The target was a YhbY family RNA-binding protein from Spirochaetales.

Target sequence: MEYTSKQRAYLRSEAQELPAIVMVGKEGLTDSVVTALKEAIDHHELVKVKFQAFKEDVREISFSLAEKADCDLISTTGFTAVFFKQKEKKEERKYNI

Starting minibinder sequence: SSLERVRRALEEAERAFGSGRFRRAVRRLQRAIRRSPEFRRLGDFGAVDDAISEFIEERDPGHSRAARALLRVIRALLNRLLRAAQ

In silico complex, binder last:
């Protein structure tokens, strides 16, 4: 999905208040993490992920994770990454962009 | 094509890795990406553009792991877009 700069800024702002409910541990990008992100995205649309390690690889892992979980990477900051996928049914959307 | 311009700029950045020309090559790559409608339609385009800007602003953008990882990400995205354009 294509986002305007305003839409991306809005999503980043909303994500600041979110707890990280998905963790990427020492084992890195695993099928378990992909499944967890898919489920979290399906329920919440906007999801924050925390990395326990791999500071220099956060971006690369985040891009791979977005592809595998079929969602969009919005931003990375330090050990966190923010992912988004809007629900297809407009009436079910939490974030209207 | 715009994807070919990105491919050429990426190849130059890959060749310039570890040299004093690297920052300039990455700036040219970013310009090509920003001018590519295919890249701009990616949901993660903003994250890619931010990553490139941060590396351009670093005092030593040639520290090898992070810079190489960025080029790998851009390469993977480009390959995906090229396959979609066949």
């Amino acid at each position: 999905m294509e986002y305007t700069s305003k839409q991306r800024a809005y999503l980043r702002s909303e994500a600041q208040e979110l707890p990280a409910i998905v963790m990427v541990g020492k084992e890195g990008l695993t099928d378990s993490v992909v499944t967890a992100l898919k489920e979290a995205i399906d329920h919440h649309e906007l999801v924050k992920v925390k990395f326990q390690a791999f500071k220099e690889d956060v971006r690369e892992i985040s891009f791979s994770l977005a592809e595998k979980a079929d969602c969009d990477l919005i931003s990375t900051t330090g050990f966190t990454a923010v992912f988004f996928k809007q629900k297809e049914k407009k009436e079910e959307r939490k974030y209207n962009i | 094509s715009s994807l070919e311009r990105v491919r050429r700029a990426l190849e130059e950045a890959e060749r310039a890795f570890g040299s004093g020309r690297f920052r300039r090559a990455v700036r040219r790559l970013q310009r090509a990406i920003r001018r590519s409608p295919e890249f701009r339609r990616l949901g993660d385009f903003g994250a890619v553009d931010d990553a490139i800007s941060e590396f351009i602003e670093e005092r030593d953008p040639g520290h090898s792991r992070a810079a190489r990882a960025l080029l790998r990400v851009i390469r993977a995205l480009l390959n995906r877009l090229l396959r979609a354009a066949q």

All structures and binding changes described here were computed predictions, not measurements.

The first round put phenylalanine in place of Ala51, which lay in the binder's fourth helix against the target's Arg59. Versus the starting design, the variant was predicted to bind better, and it became the reference, the design on which further substitutions were made. Phe51 also rested on Arg59, probably covering more of that long side chain than a methyl group could. Elsewhere, the binder's Arg80 lost its salt bridge to target Glu67.

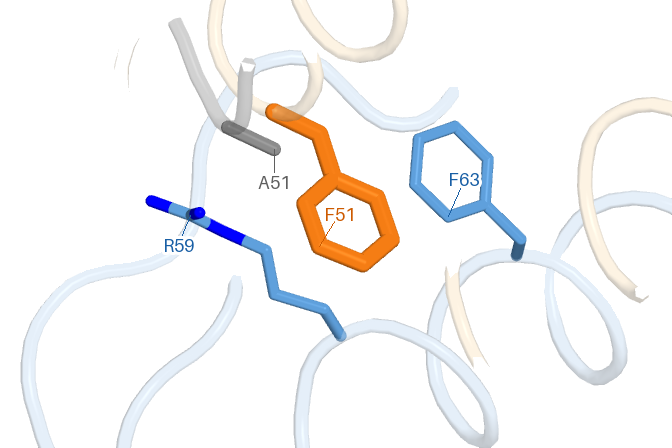
Phenylalanine (orange) in place of Ala51 (gray), with the target's Arg59 and Phe63 (blue). Each close-up shows one of several predicted models, with close polar atoms joined by dashes; only those that persist from model to model count as bonds in the text.

The second round tried arginine in place of the new Phe51, at the same contact with target Arg59. With this substitution introduced, binding was predicted to weaken sharply. No reliable arrangement of the complex emerged, plausibly because two positive charges now met where the ring had been.

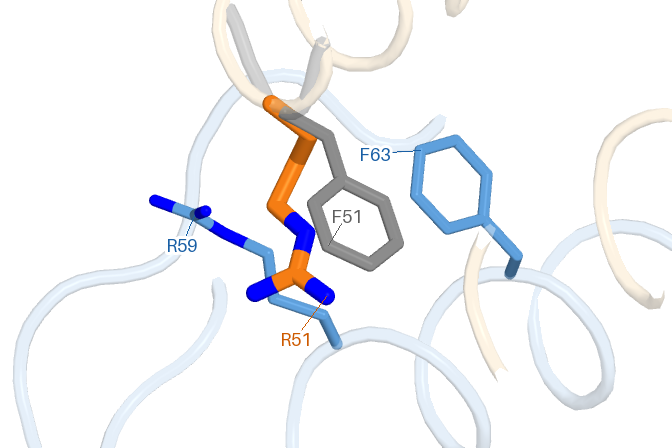
Arginine in place of Phe51, overlaid on the reference pose, with target Arg59 and Phe63.

Next came leucine in place of Arg65, a fifth-helix residue that leaned on the target's Glu56 and formed salt bridges with both Glu56 and Asp57. In this variant, the binder's predicted hold was far weaker, and its placement became uncertain. Leucine cannot pair with a carboxylate, so the acidic patch had presumably lost a needed partner.

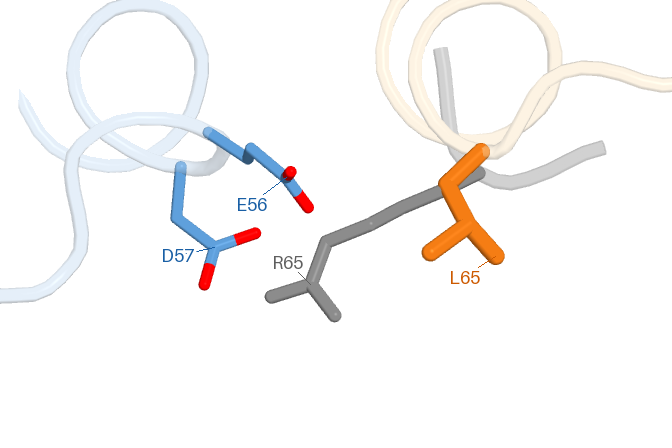
Leucine in place of Arg65, overlaid on the reference pose, with target Glu56 and Asp57.

The fourth round put glycine in place of Arg80, which still touched target Glu67 from farther along the fifth helix. The model indicated a much weaker interface and could not position the binder with confidence. Removing a positive side chain beside an acid may have mattered, as may glycine's tendency to loosen helices.

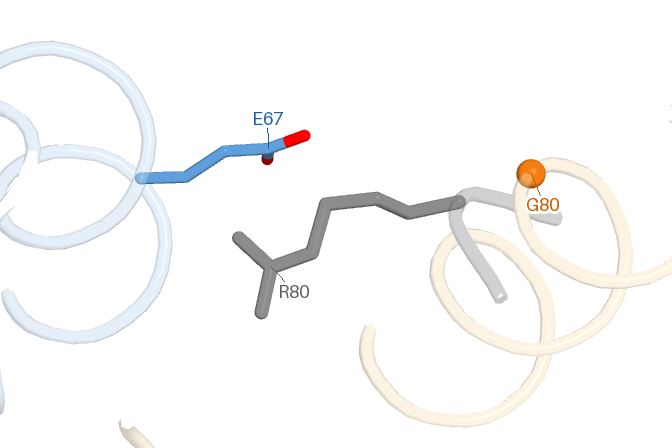
Glycine in place of Arg80, with target Glu67.

The fifth round tested valine in place of Arg41, a third-helix residue that only grazed the target's Met1 and Glu2. In the modelled complex, the variant bound far less favorably than the reference and had no dependable orientation. So light a contact did not explain the loss, although valine's poor fit to helices or the missing charge near Glu2 could have contributed.

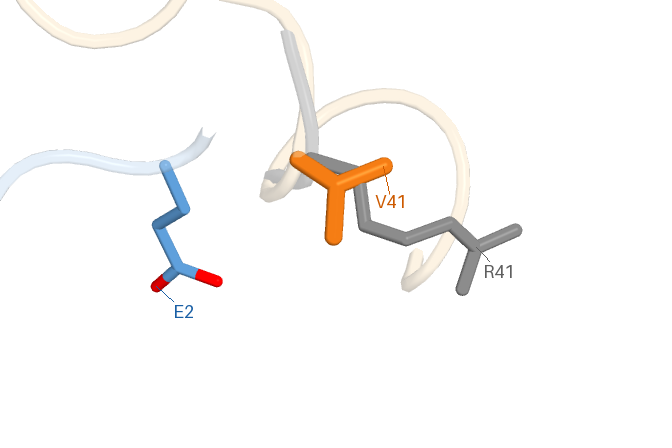
Valine in place of Arg41, overlaid on the reference pose, with target Glu2.

The sixth round introduced lysine in place of Glu54, which formed a salt bridge from the fourth helix to target Arg59. The computed expectation was much weaker binding, with no well-defined complex. Reversing the charge probably turned an attraction into a repulsion, echoing the result with arginine at position 51.

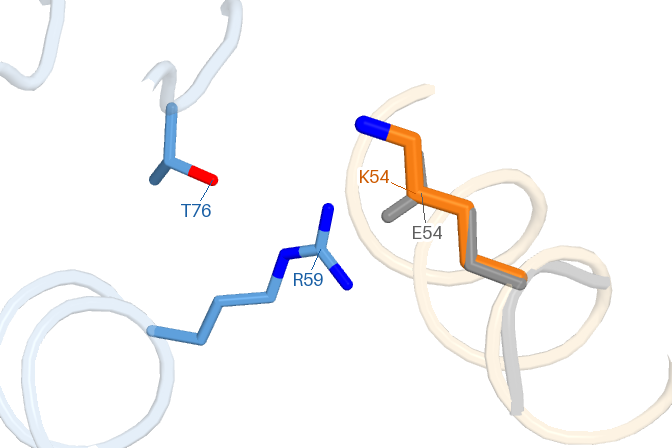
Lysine in place of Glu54, overlaid on the reference pose, with target Arg59 and Thr76.

The seventh round put proline in place of Gly43, a loop residue whose backbone was hydrogen-bonded to that of target Met1. Versus the reference, predicted binding was far worse, and the binder found no convincing placement. Proline lacks an amide hydrogen and restricts the backbone, either of which could have disrupted this pairing.

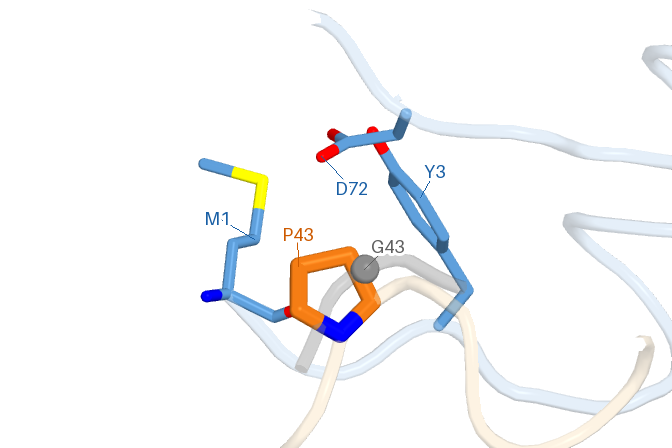
Proline in place of Gly43, with target Met1, Tyr3 and Asp72.

The eighth round tried tryptophan in place of Val73, which sat in the fifth helix against the target's Glu60 and Phe63. Once tryptophan was introduced, binding was expected to weaken greatly. Its contacts could not be assigned reliably, but the indole was probably too large for a space that suited valine.

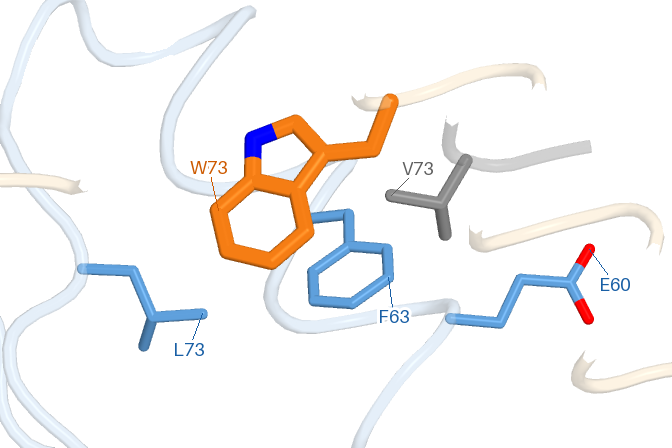
Tryptophan in place of Val73, with target Glu60, Phe63 and Leu73.

The ninth round put valine in place of Asp44, which met the target's Phe63 and Leu73 at the start of the fourth helix. The variant's modelled hold was far weaker, and the bound arrangement was uncertain. Although both neighbors were hydrophobic, aspartate may have supplied a polar interaction or a stable helix start that valine could not.

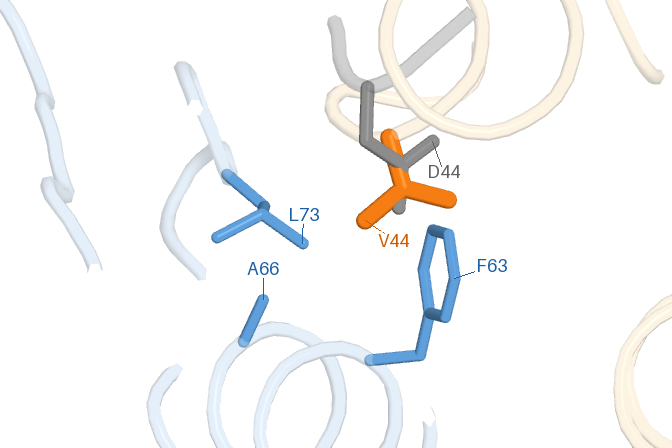
Valine in place of Asp44, with target Phe63, Ala66 and Leu73.

The tenth round tested aspartate in place of Glu54, the salt-bridge partner of target Arg59. The model indicated a stronger interface, and this variant became the reference. Asp54 kept the salt bridge and also lay against Arg59, suggesting that the shorter side chain held the same charge in a snugger geometry.

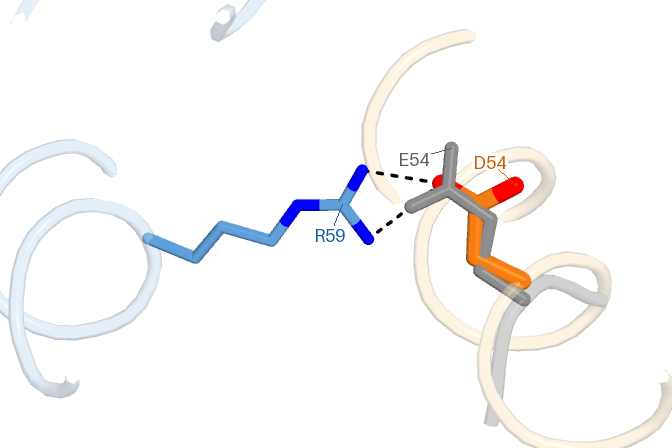
Aspartate in place of Glu54, with target Arg59.

The eleventh round combined phenylalanine in place of Leu42, a loop residue that brushed target Met1, with valine in place of Ala47, a fourth-helix residue resting on target Phe63 and Leu73. In the computed complex, the pair bound much less favorably than the reference and gave no trustworthy arrangement. Either a disturbed loop or a branched side chain in the helix might have been responsible, but neither substitution was tested alone.

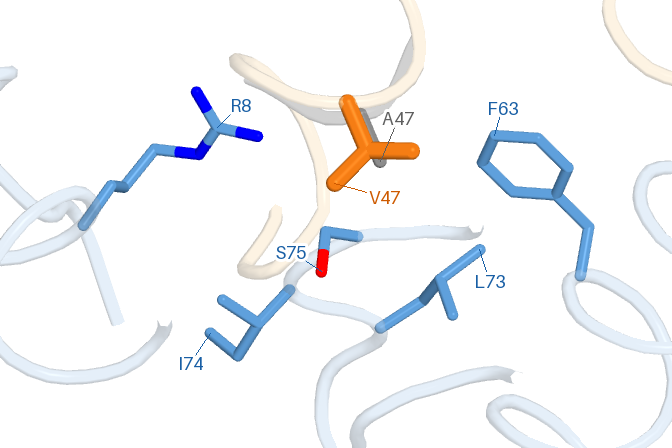
Valine in place of Ala47, overlaid on the reference pose, with target Arg8, Phe63, Leu73, Ile74 and Ser75.

The twelfth round put asparagine in place of Asp44, beside the target's Phe63 and Leu73. The expectation was a large loss of binding, and the binder's position was left unresolved. Asparagine is nearly the same shape as aspartate but, like valine, is uncharged, so the two results pointed to a need for the carboxylate itself, perhaps to stabilize the start of the helix.

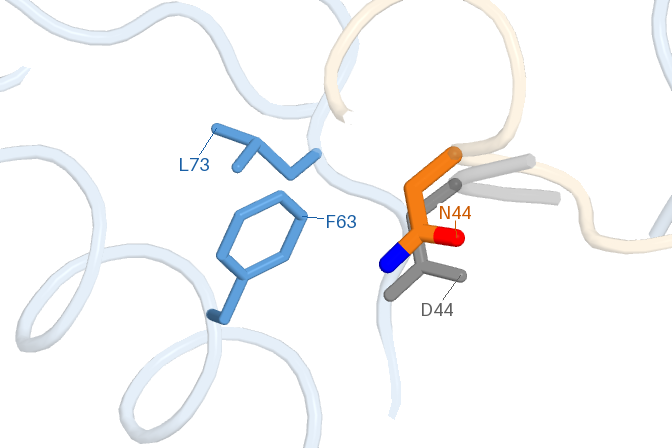
Asparagine in place of Asp44, with target Phe63 and Leu73.

The thirteenth round tried leucine in place of Val48, a fourth-helix residue in contact with target Phe63. Versus the reference, the variant was predicted to bind better, and it was carried forward. Leu48 met the same ring, and its longer reach or greater preference for helices may have improved the fit.

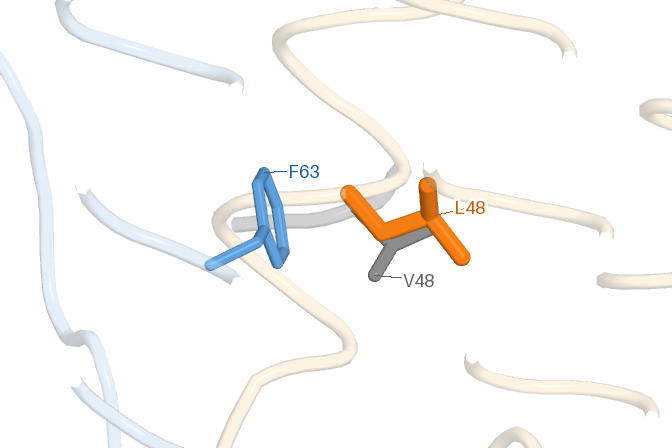
Leucine in place of Val48, with target Phe63.

The fourteenth round put alanine in place of Glu57, a fourth-helix residue with no consistent target contact. With alanine introduced, predicted binding stayed about the same, and the reference was retained. Ala57 likewise made no lasting contact, which probably explained the tolerance. The binder's Arg80 regained its salt bridge to target Glu67 without evident benefit.

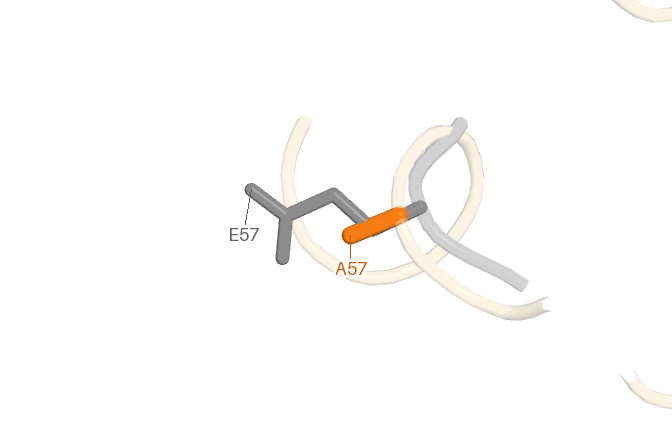
Alanine in place of Glu57, with no target residue near enough to draw.

The fifteenth round tested leucine in place of Ala69, which lay in the fifth helix against target Glu60. In this variant, the predicted hold was far weaker, and no credible complex was obtained. The helix probably approached the target too closely here to accommodate leucine.

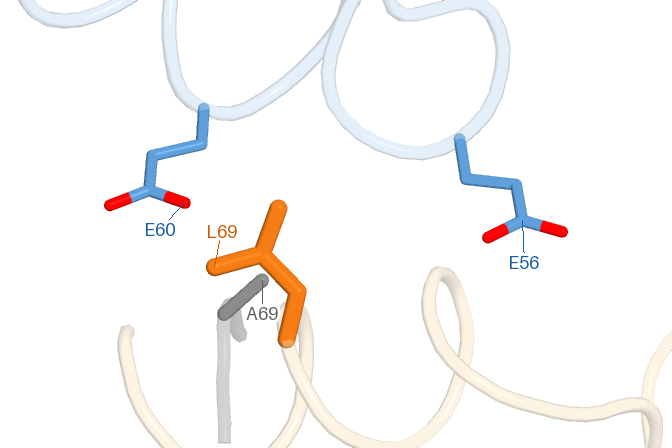
Leucine in place of Ala69, with target Glu56 and Glu60.

The sixteenth round paired valine in place of Phe55, in the fourth helix, with glycine in place of Ala67, in the fifth. Neither original residue touched the target consistently. The model indicated a stronger interface, and both substitutions entered the reference. The new residues made no lasting target contact either, so the contacts did not explain the gain. The two helices may have settled differently, but neither substitution could be credited alone.

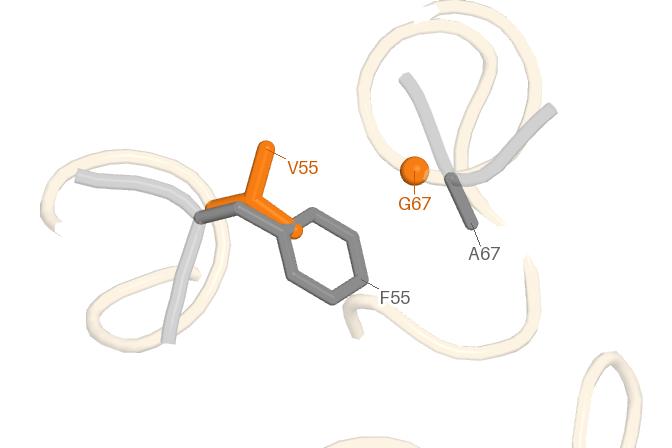
Valine in place of Phe55 and glycine in place of Ala67, with no target residue near enough to draw.

The seventeenth round put tryptophan in place of Ala47, against the target's Phe63 and Leu73. In the modelled complex, the variant bound about as favorably as the reference and was not kept. Trp47 retained both contacts, reached target Arg59, Ser75 and Thr76, and hydrogen-bonded to Thr76, while the binder's Ala76 came against Phe63. However, the binder's Asp44 lost its contact with Phe63 and its hydrogen bond to the Leu73 backbone, along with a potentially repulsive approach to target Asp72. Gains and losses apparently cancelled.

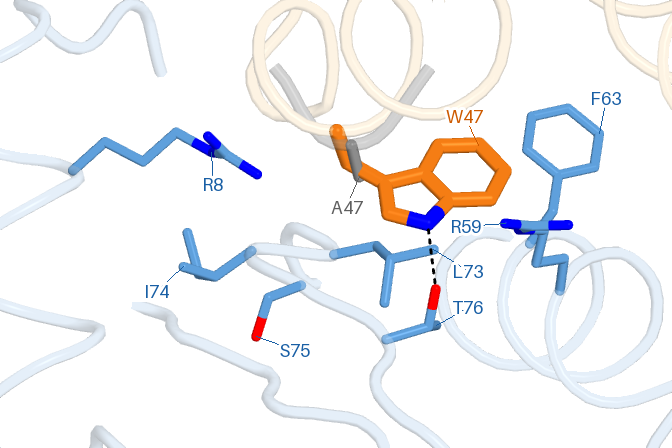
Tryptophan in place of Ala47, with target Arg8, Arg59, Phe63 and Leu73 through Thr76.

The best design overall came from the sixteenth round and was predicted to bind far better than the start. It carried Leu48, Phe51, Asp54, Val55 and Gly67.

Final sequence: SSLERVRRALEEAERAFGSGRFRRAVRRLQRAIRRSPEFRRLGDFGALDDFISDVIEERDPGHSRAGRALLRVIRALLNRLLRAAQ

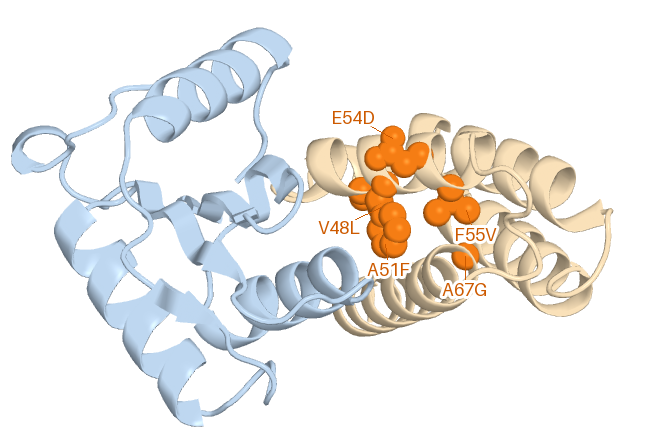
The final complex, with the target pale blue, the binder pale orange and side chains that differ from the start as orange spheres.

Taken together, the predictions favored a binder whose fourth and fifth helices covered the target's Phe63 and Leu73 and matched the surrounding charges. At the center, they favored leucine at binder position 48 and compact residues at 69 and 73, while position 47 accepted either alanine or tryptophan. The target's Arg59 was best served by an aromatic ring at 51 and a short acid at 54. Around this center, the binder's Asp50 paired with target Arg8, and its Arg65, Arg72 and Arg80 met the target's acidic Glu56, Asp57, Glu60 and Glu67, although positions 50 and 72 were never varied. The predictions also favored keeping the binder's Arg41 and Gly43 beside the target's amino terminus, and Asp44 against the Leu73 backbone.

They disfavored positive charge facing Arg59, added bulk at 69 or 73, proline at 43, a neutral residue at 44, and removal of the arginines at 41, 65 or 80. A larger set of contacts was not in itself enough to improve predicted binding.